# Designing a minibinder for a MoaD/ThiS family protein

The site on this MoaD/ThiS family protein from the Terrabacteria group posed a mixed chemical problem. A 65-residue binder had to cover aromatic side chains on exposed strands while accommodating the charged groups around them and a flexible, glycine-rich tail.

Target sequence: MNVRVYATLRPIVGGKEAQLTTGAGDTFRQMIEEMITRWPELKREFFDSNGELRSNIHIFLNGRDVRYLGGLDTTIPENADVCIFPPVGGGMPR

Starting binder: MSAREALEMAKEMKKKGEPGMLKLEGYPYPLLVYEGKYYIYNDDTDEMREYTLEELEKLVEKIEQ

In silico complex, binder last:
Amino acid sequence: MNVRVYATLRPIVGGKEAQLTTGAGDTFRQMIEEMITRWPELKREFFDSNGELRSNIHIFLNGRDVRYLGGLDTTIPENADVCIFPPVGGGMPR
Amino acid sequence: MSAREALEMAKEMKKKGEPGMLKLEGYPYPLLVYEGKYYIYNDDTDEMREYTLEELEKLVEKIEQ
């Protein structure tokens, strides 16, 4: 599937979107793990030193933050609109 | 979804304190709900600007004109 990425993630993936083999039926955890395998720098962008997803990283599924669903264990539905938004309000343009 | 539908969803997200990022049909930049505020994210400059609900209502009216 295609995942839109924003801000500081764009130079890491080399564009505004990442084409992944992860897709419908998989979890967002699998999606994140594929991204880190391809772009190892994303590990520190996504996870803190405890291995937890950083609280200021937002994965939006059809506009909604997955933390309000099943977190990283949420299953990706068919025809999902997915994007990853790094710390924007707290770390991006003021 | 239509720009109107996206704005109505954004209002619900803000009311609940839930973040969101919604495409606006017919407009190049998404509507971001974050920390109890609305923003339009400029996808060309990676900058965002805070909008009031009144400004968003006018924007949506213009999009759907």

All structures were computed, and each effect on binding was a model's judgment of the interface, not a measurement. Every design was made from the best one so far, called the template, and compared with it. Replacements always refer to the binder.

## 1. P19M, G20Q and Y41F

Following P19M, G20Q and Y41F, the complex was predicted to be far less stable. Loop residue P19 had lain against target H58, F60, D65 and Y68. Methionine lost D65 and traded packing on Y68 for a backbone hydrogen bond. Q20 met target G63, while F41 kept the tyrosine's contacts. Losing proline's rigidity may have contributed.

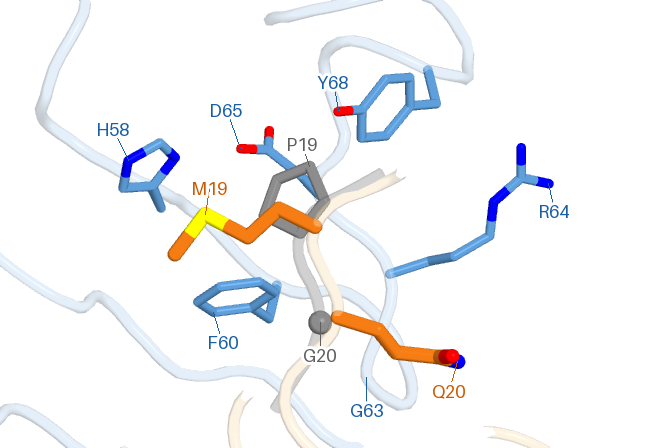
P19M and G20Q near target H58, F60, G63 and Y68, with old side chains gray, new ones orange and target residues blue. In every panel, a dashed line is a polar contact in that particular model; a bond that most other predictions lack is treated as absent in the text.

## 2. G20A, Y34I and D46N

With G20A, Y34I and D46N, the binder was expected to perform about like the template. In the fourth strand, N46 exchanged a salt bridge to target R10 for a hydrogen bond to the backbone of target A7. I34 kept target H58 and added V88, possibly compensating. The template was retained.

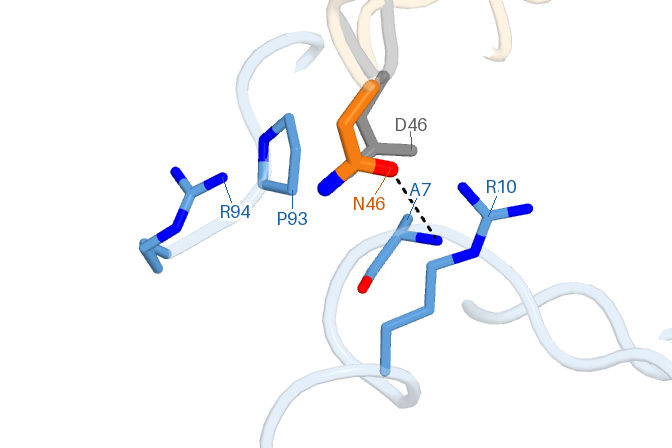
D46N near target A7 and R10.

## 3. E18W and P19Q

Modelling of E18W and P19Q indicated impaired binding. Tryptophan still rested on target Y68 but could not supply glutamate's salt bridge to target R64. Like methionine before it, Q19 lost packing on target D65 and Y68, again suggesting that compact proline suited this loop.

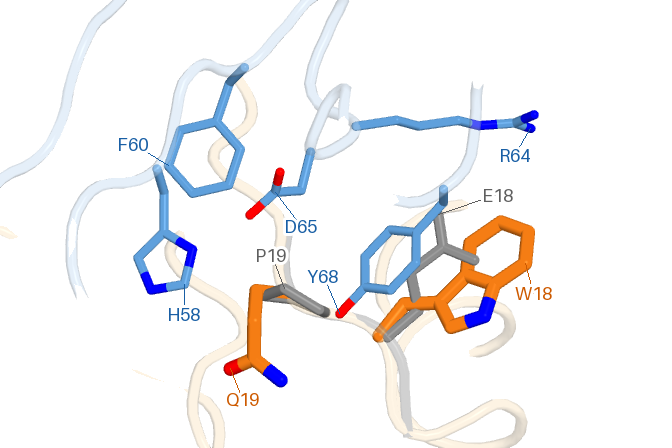
P19Q and E18W near target H58, F60, R64, D65 and Y68.

## 4. M9I and E35R

After M9I and E35R, predicted stability was essentially unchanged. Neither position, in the first helix and a loop respectively, touched the target consistently before or after, which may explain why even a charge reversal was tolerated. The starting binder remained the template.

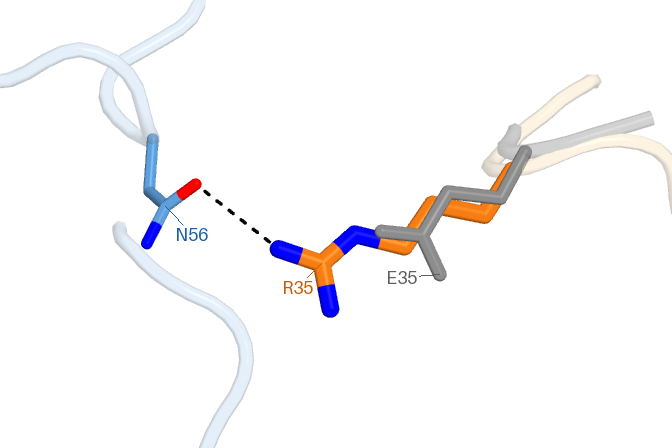
E35R with target N56.

## 5. D43E and D46H

The design carrying D43E and D46H was predicted to fall far short of the template. Both aspartates had paired with target R10. The longer E43 kept that salt bridge and reached target Y6, but lost the backbone hydrogen bond to R10 and a bridge to target K16. H46 retained only target A7. Aspartate's shorter reach may have mattered at position 43.

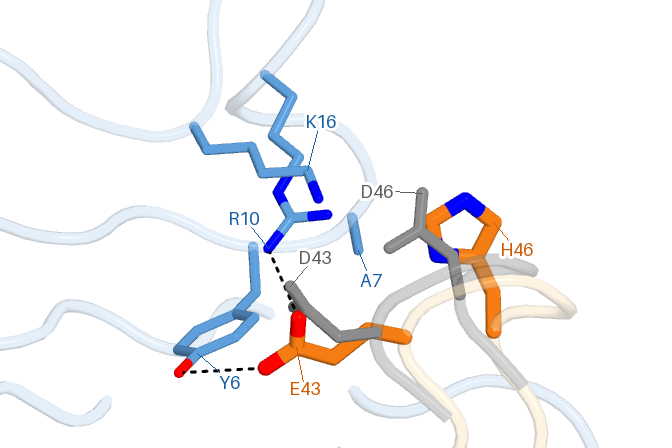
D43E and D46H near target Y6, A7, R10 and K16.

## 6. E18D and K23V

For E18D and K23V, the model indicated weaker binding. The shorter D18 no longer paired with target R64. Valine relieved the like-charge approach of loop residue K23 to target R4, but also removed its salt bridge to target D81. Losing both pairings may have outweighed that relief.

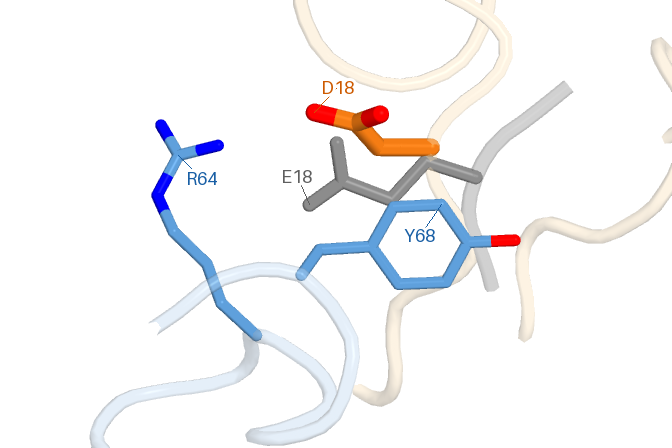
E18D near target R64 and Y68.

## 7. G20E, M21L and E47Q

G20E, M21L and E47Q lowered the predicted stability of the complex. M21, in the first strand, had nestled among target Y6, F60, C83 and F85. Leucine kept the backbone hydrogen bond to target G63 but lost Y6 and C83, suggesting that a branched chain filled the patch less well. E20 touched target G63, and position 47 stayed clear of the interface.

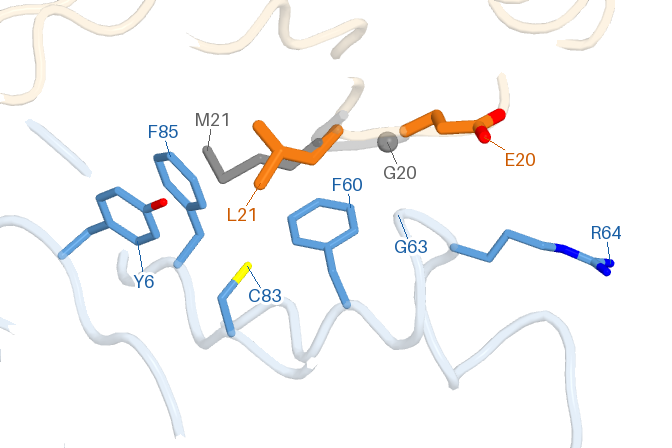
M21L and G20E near target Y6, F60, G63, C83 and F85.

## 8. E18Q, D44E and M48P

With E18Q, D44E and M48P, the binder was predicted to outperform the template, and it became the new one. Position 48, in the fourth strand, switched from target V88 to M92 and P93, a nonpolar stretch of tail plausibly suited to proline. Q18 lost the salt bridge to target R64, but binder E12 formed one instead. Position 44 still only grazed target K16. No single replacement could be credited.

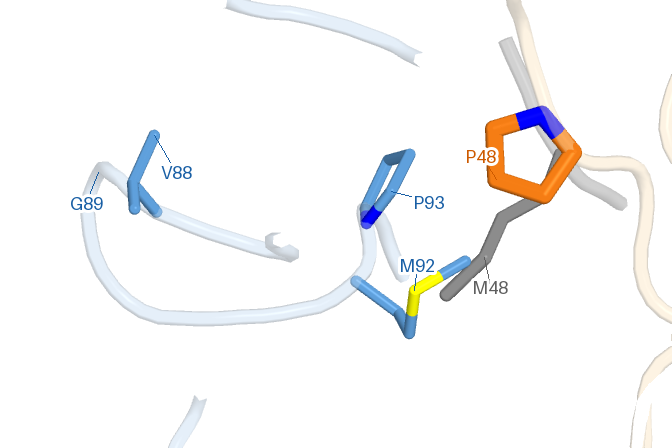
M48P near target V88, M92 and P93.

## 9. M9I, M21L and D46M

The prediction for M9I, M21L and D46M was severely impaired binding. L21 again lost target C83, although it held Y6 this time. I9 drew back from target R64, and M46 gave up aspartate's salt bridge to target R10 and hydrogen bond to A7. Any of these losses could have contributed.

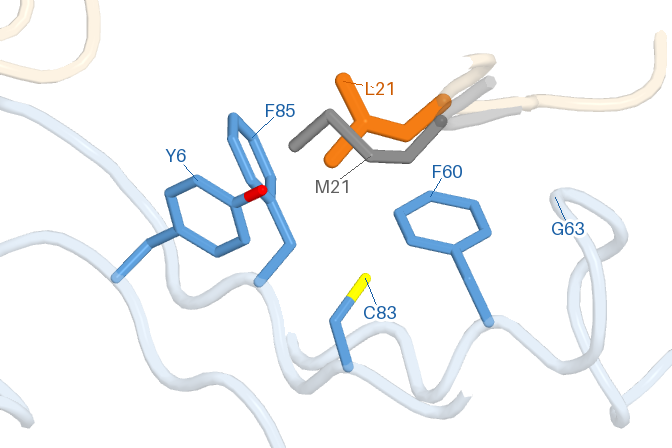
M21L near target Y6, F60, C83 and F85.

## 10. M13V, L22F and E35R

Following M13V, L22F and E35R, the modelled complex was more stable, and all three were carried forward. In the first helix, V13 kept target R64 but lost G63. Strand residue F22 lay against target G63, as leucine had, and R35 made no lasting contact. A flat ring can suit glycine's exposed backbone, but the contacts did not explain the gain.

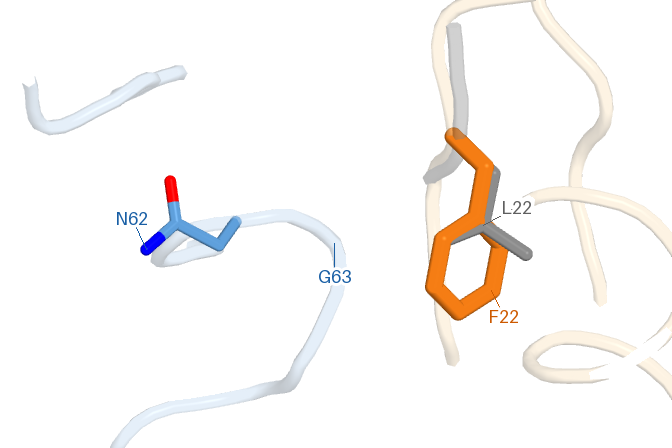
L22F near target N62 and G63.

## 11. M1H, M21Y and L32W

The binder with M1H, M21Y and L32W was expected to underperform the template by a wide margin. Y21 kept methionine's partners and added a hydrogen bond to target Y6. In the second strand, W32 held target F85 but exchanged M92 for V88, while H1 lost a faint contact with target N62. Two bulky rings may have crowded the interface.

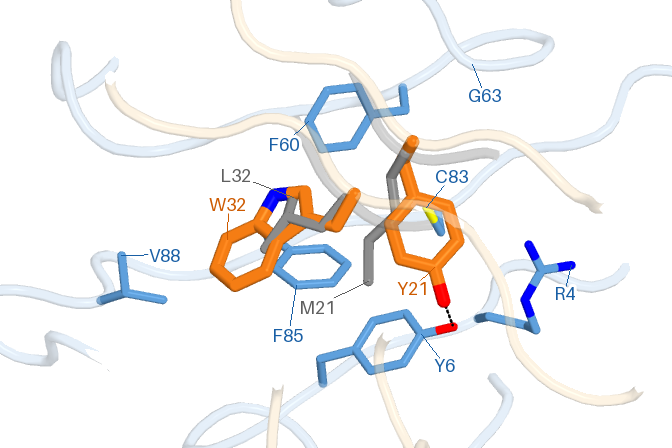
M21Y and L32W near target Y6, F60, C83, F85 and V88.

## 12. M9I and D46M

Modelling of M9I and D46M indicated improved binding, making this design the template. I9 lay against target R64 as methionine had. M46 gave up the salt bridge to target R10 but stayed on A7, a natural partner for a nonpolar chain, and binder D43 now also packed against R10. This pair had accompanied M21L in design 9, pointing to leucine as the liability there, although the templates differed.

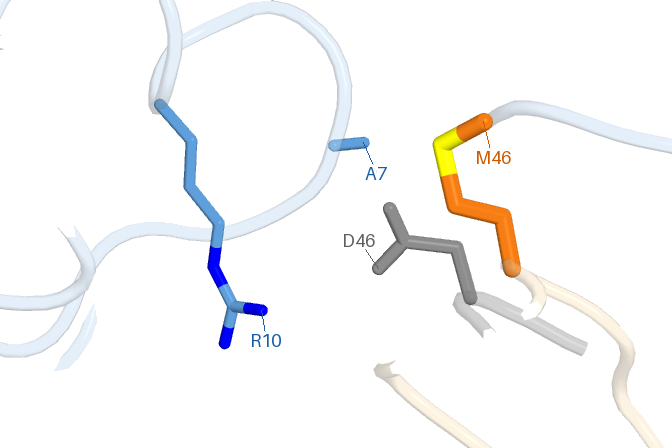
D46M near target A7 and R10.

## 13. M21Q and Y39R

After M21Q and Y39R, the complex was predicted to be much less stable. Q21 hydrogen-bonded to target Y6 but placed a polar amide in a largely nonpolar patch, probably at a cost in lost hydration. In the third strand, R39 abandoned the tyrosine's contact with target M92.

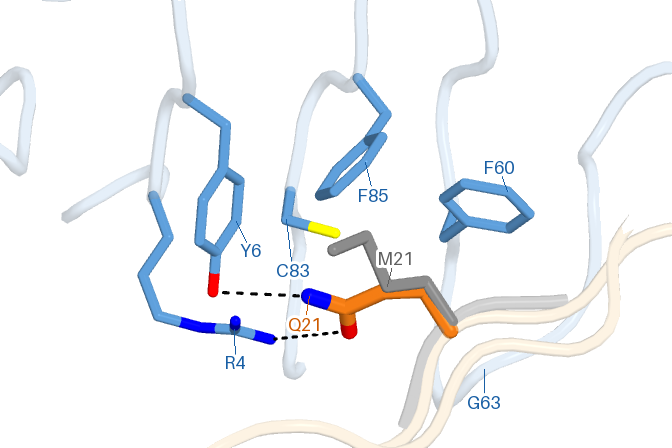
M21Q near target Y6, F60, C83 and F85.

## 14. P19N, L32I and Y39F

With P19N, L32I and Y39F, predicted performance fell far below the template's. N19 only brushed target F60, D65 and Y68, where proline had sat snugly, and I32 lost target F85. F39 kept target M92 and added P93, so looser packing at positions 19 and 32 seemed the likelier cause.

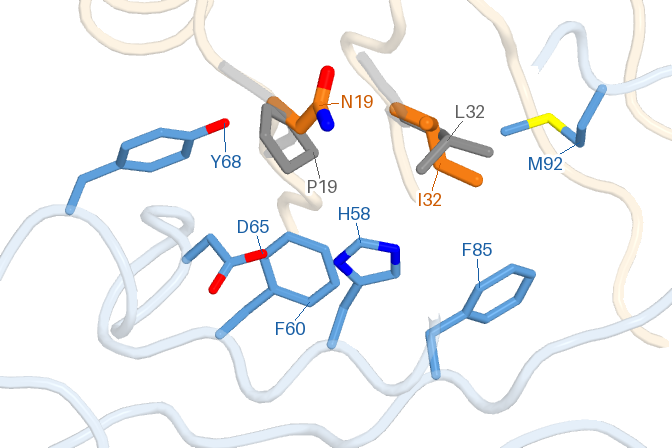
P19N and L32I near target F60, D65, Y68, F85 and M92.

## 15. I9A, Y39R and D43Q

For I9A, Y39R and D43Q, the model indicated much weaker binding. Neutral Q43 kept target Y6 but lost every interaction with R10, and with M46 in place, position 46 offered no backup charge. A9 scarcely reached target R64, while R39 stayed on target M92. Leaving R10 unpaired was a plausible cause.

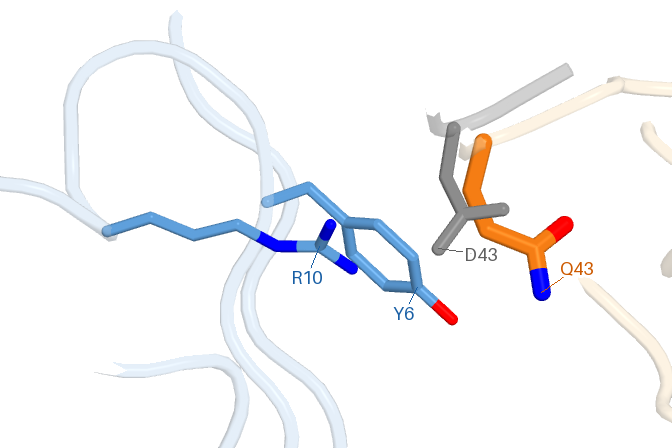
D43Q near target Y6 and R10.

## 16. K23P and P48F

K23P and P48F gave a complex predicted to be less stable. P23 added target C83 to its contact with R4, and F48 moved from target G91 and M92 to F85 and P93. Meanwhile binder M21 lost C83 and binder L32 lost F85, suggesting that the newcomers displaced useful packing.

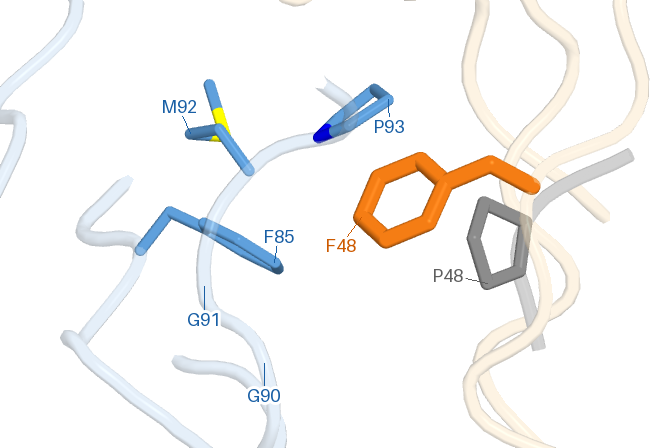
P48F near target F85, G91, M92 and P93.

## 17. M21Y, Y34V and R35D

The design with M21Y, Y34V and R35D was predicted to trail the template badly. The binder shifted on the target, and Y21 left target Y6 and hydrogen-bonded to R4. The smaller V34 kept target H58 but lost P87 and M92. D35 removed a like-charge approach to target R94 without gaining a partner. The shift made individual effects hard to separate.

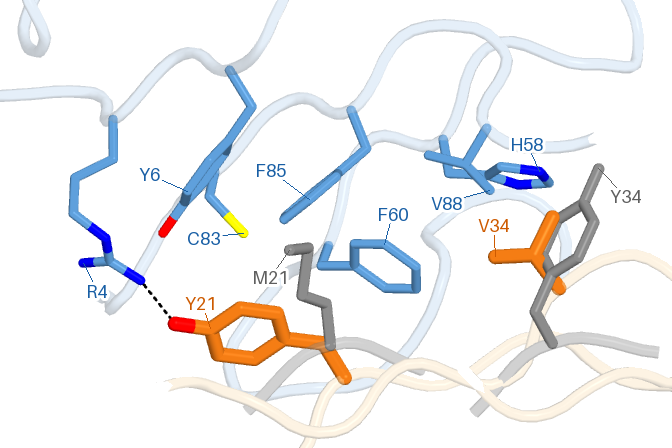
M21Y and Y34V near target R4, Y6, H58, F60 and F85.

## 18. L32Q, Y41F and P48A

Modelling of L32Q, Y41F and P48A indicated greatly impaired binding. Polar Q32 hardly touched target F85 and lost M92, while A48 exchanged target G91 and M92 for P93. F41 preserved its contacts with target Y6 and F85, so thinner nonpolar cover of F85 and the tail was the more apparent cost.

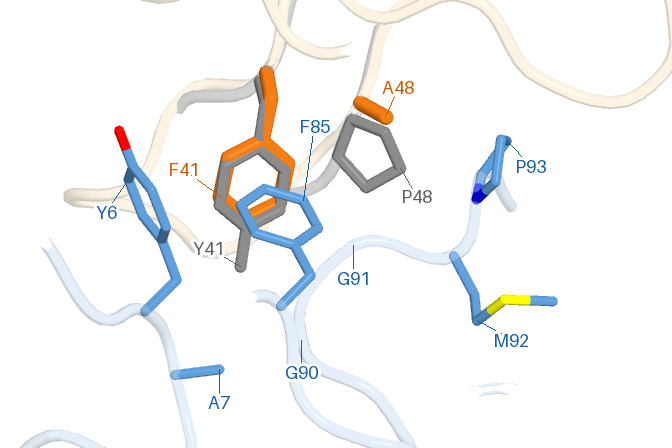
Y41F and P48A near target Y6, F85, G91, M92 and P93.

## The final design and what the target wants

Design 12 was the best overall, with a confidently modelled interface and predicted binding far better than the starting binder's. It carried M9I, M13V, E18Q, L22F, E35R, D44E, D46M and M48P.

Final binder: MSAREALEIAKEVKKKGQPGMFKLEGYPYPLLVYRGKYYIYNDETMEPREYTLEELEKLVEKIEQ

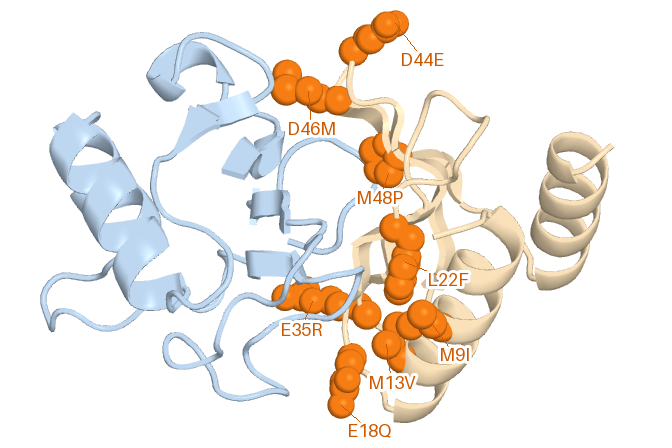
The whole final complex, with the target pale blue, the binder pale orange and side chains that differ from the start as orange spheres.

Because replacements were always combined, preferences at single positions remained inferences. At the centre, the predictions favored a flexible, unbranched, nonpolar side chain on target Y6, F60, C83 and F85, supplied by binder M21 along with a backbone hydrogen bond to target G63. Binder L32 and Y41 completed the cover of F85. Rigid binder P19 suited target F60, D65 and Y68, while binder Y34, Y39 and P48 offered rings to the tail around target M92.

At the rim, the predictions favored a short acid, binder D43, against target R10, and an acidic partner for target R64, finally binder E12. Acids at binder positions 18 and 46 appeared dispensable in that setting. The changes to avoid were branched, aromatic or polar substitutes for binder M21, replacement of P19, lengthening or neutralizing D43, and reshaping L32. Every design containing one was predicted to bind less well, even when it gained a hydrogen bond.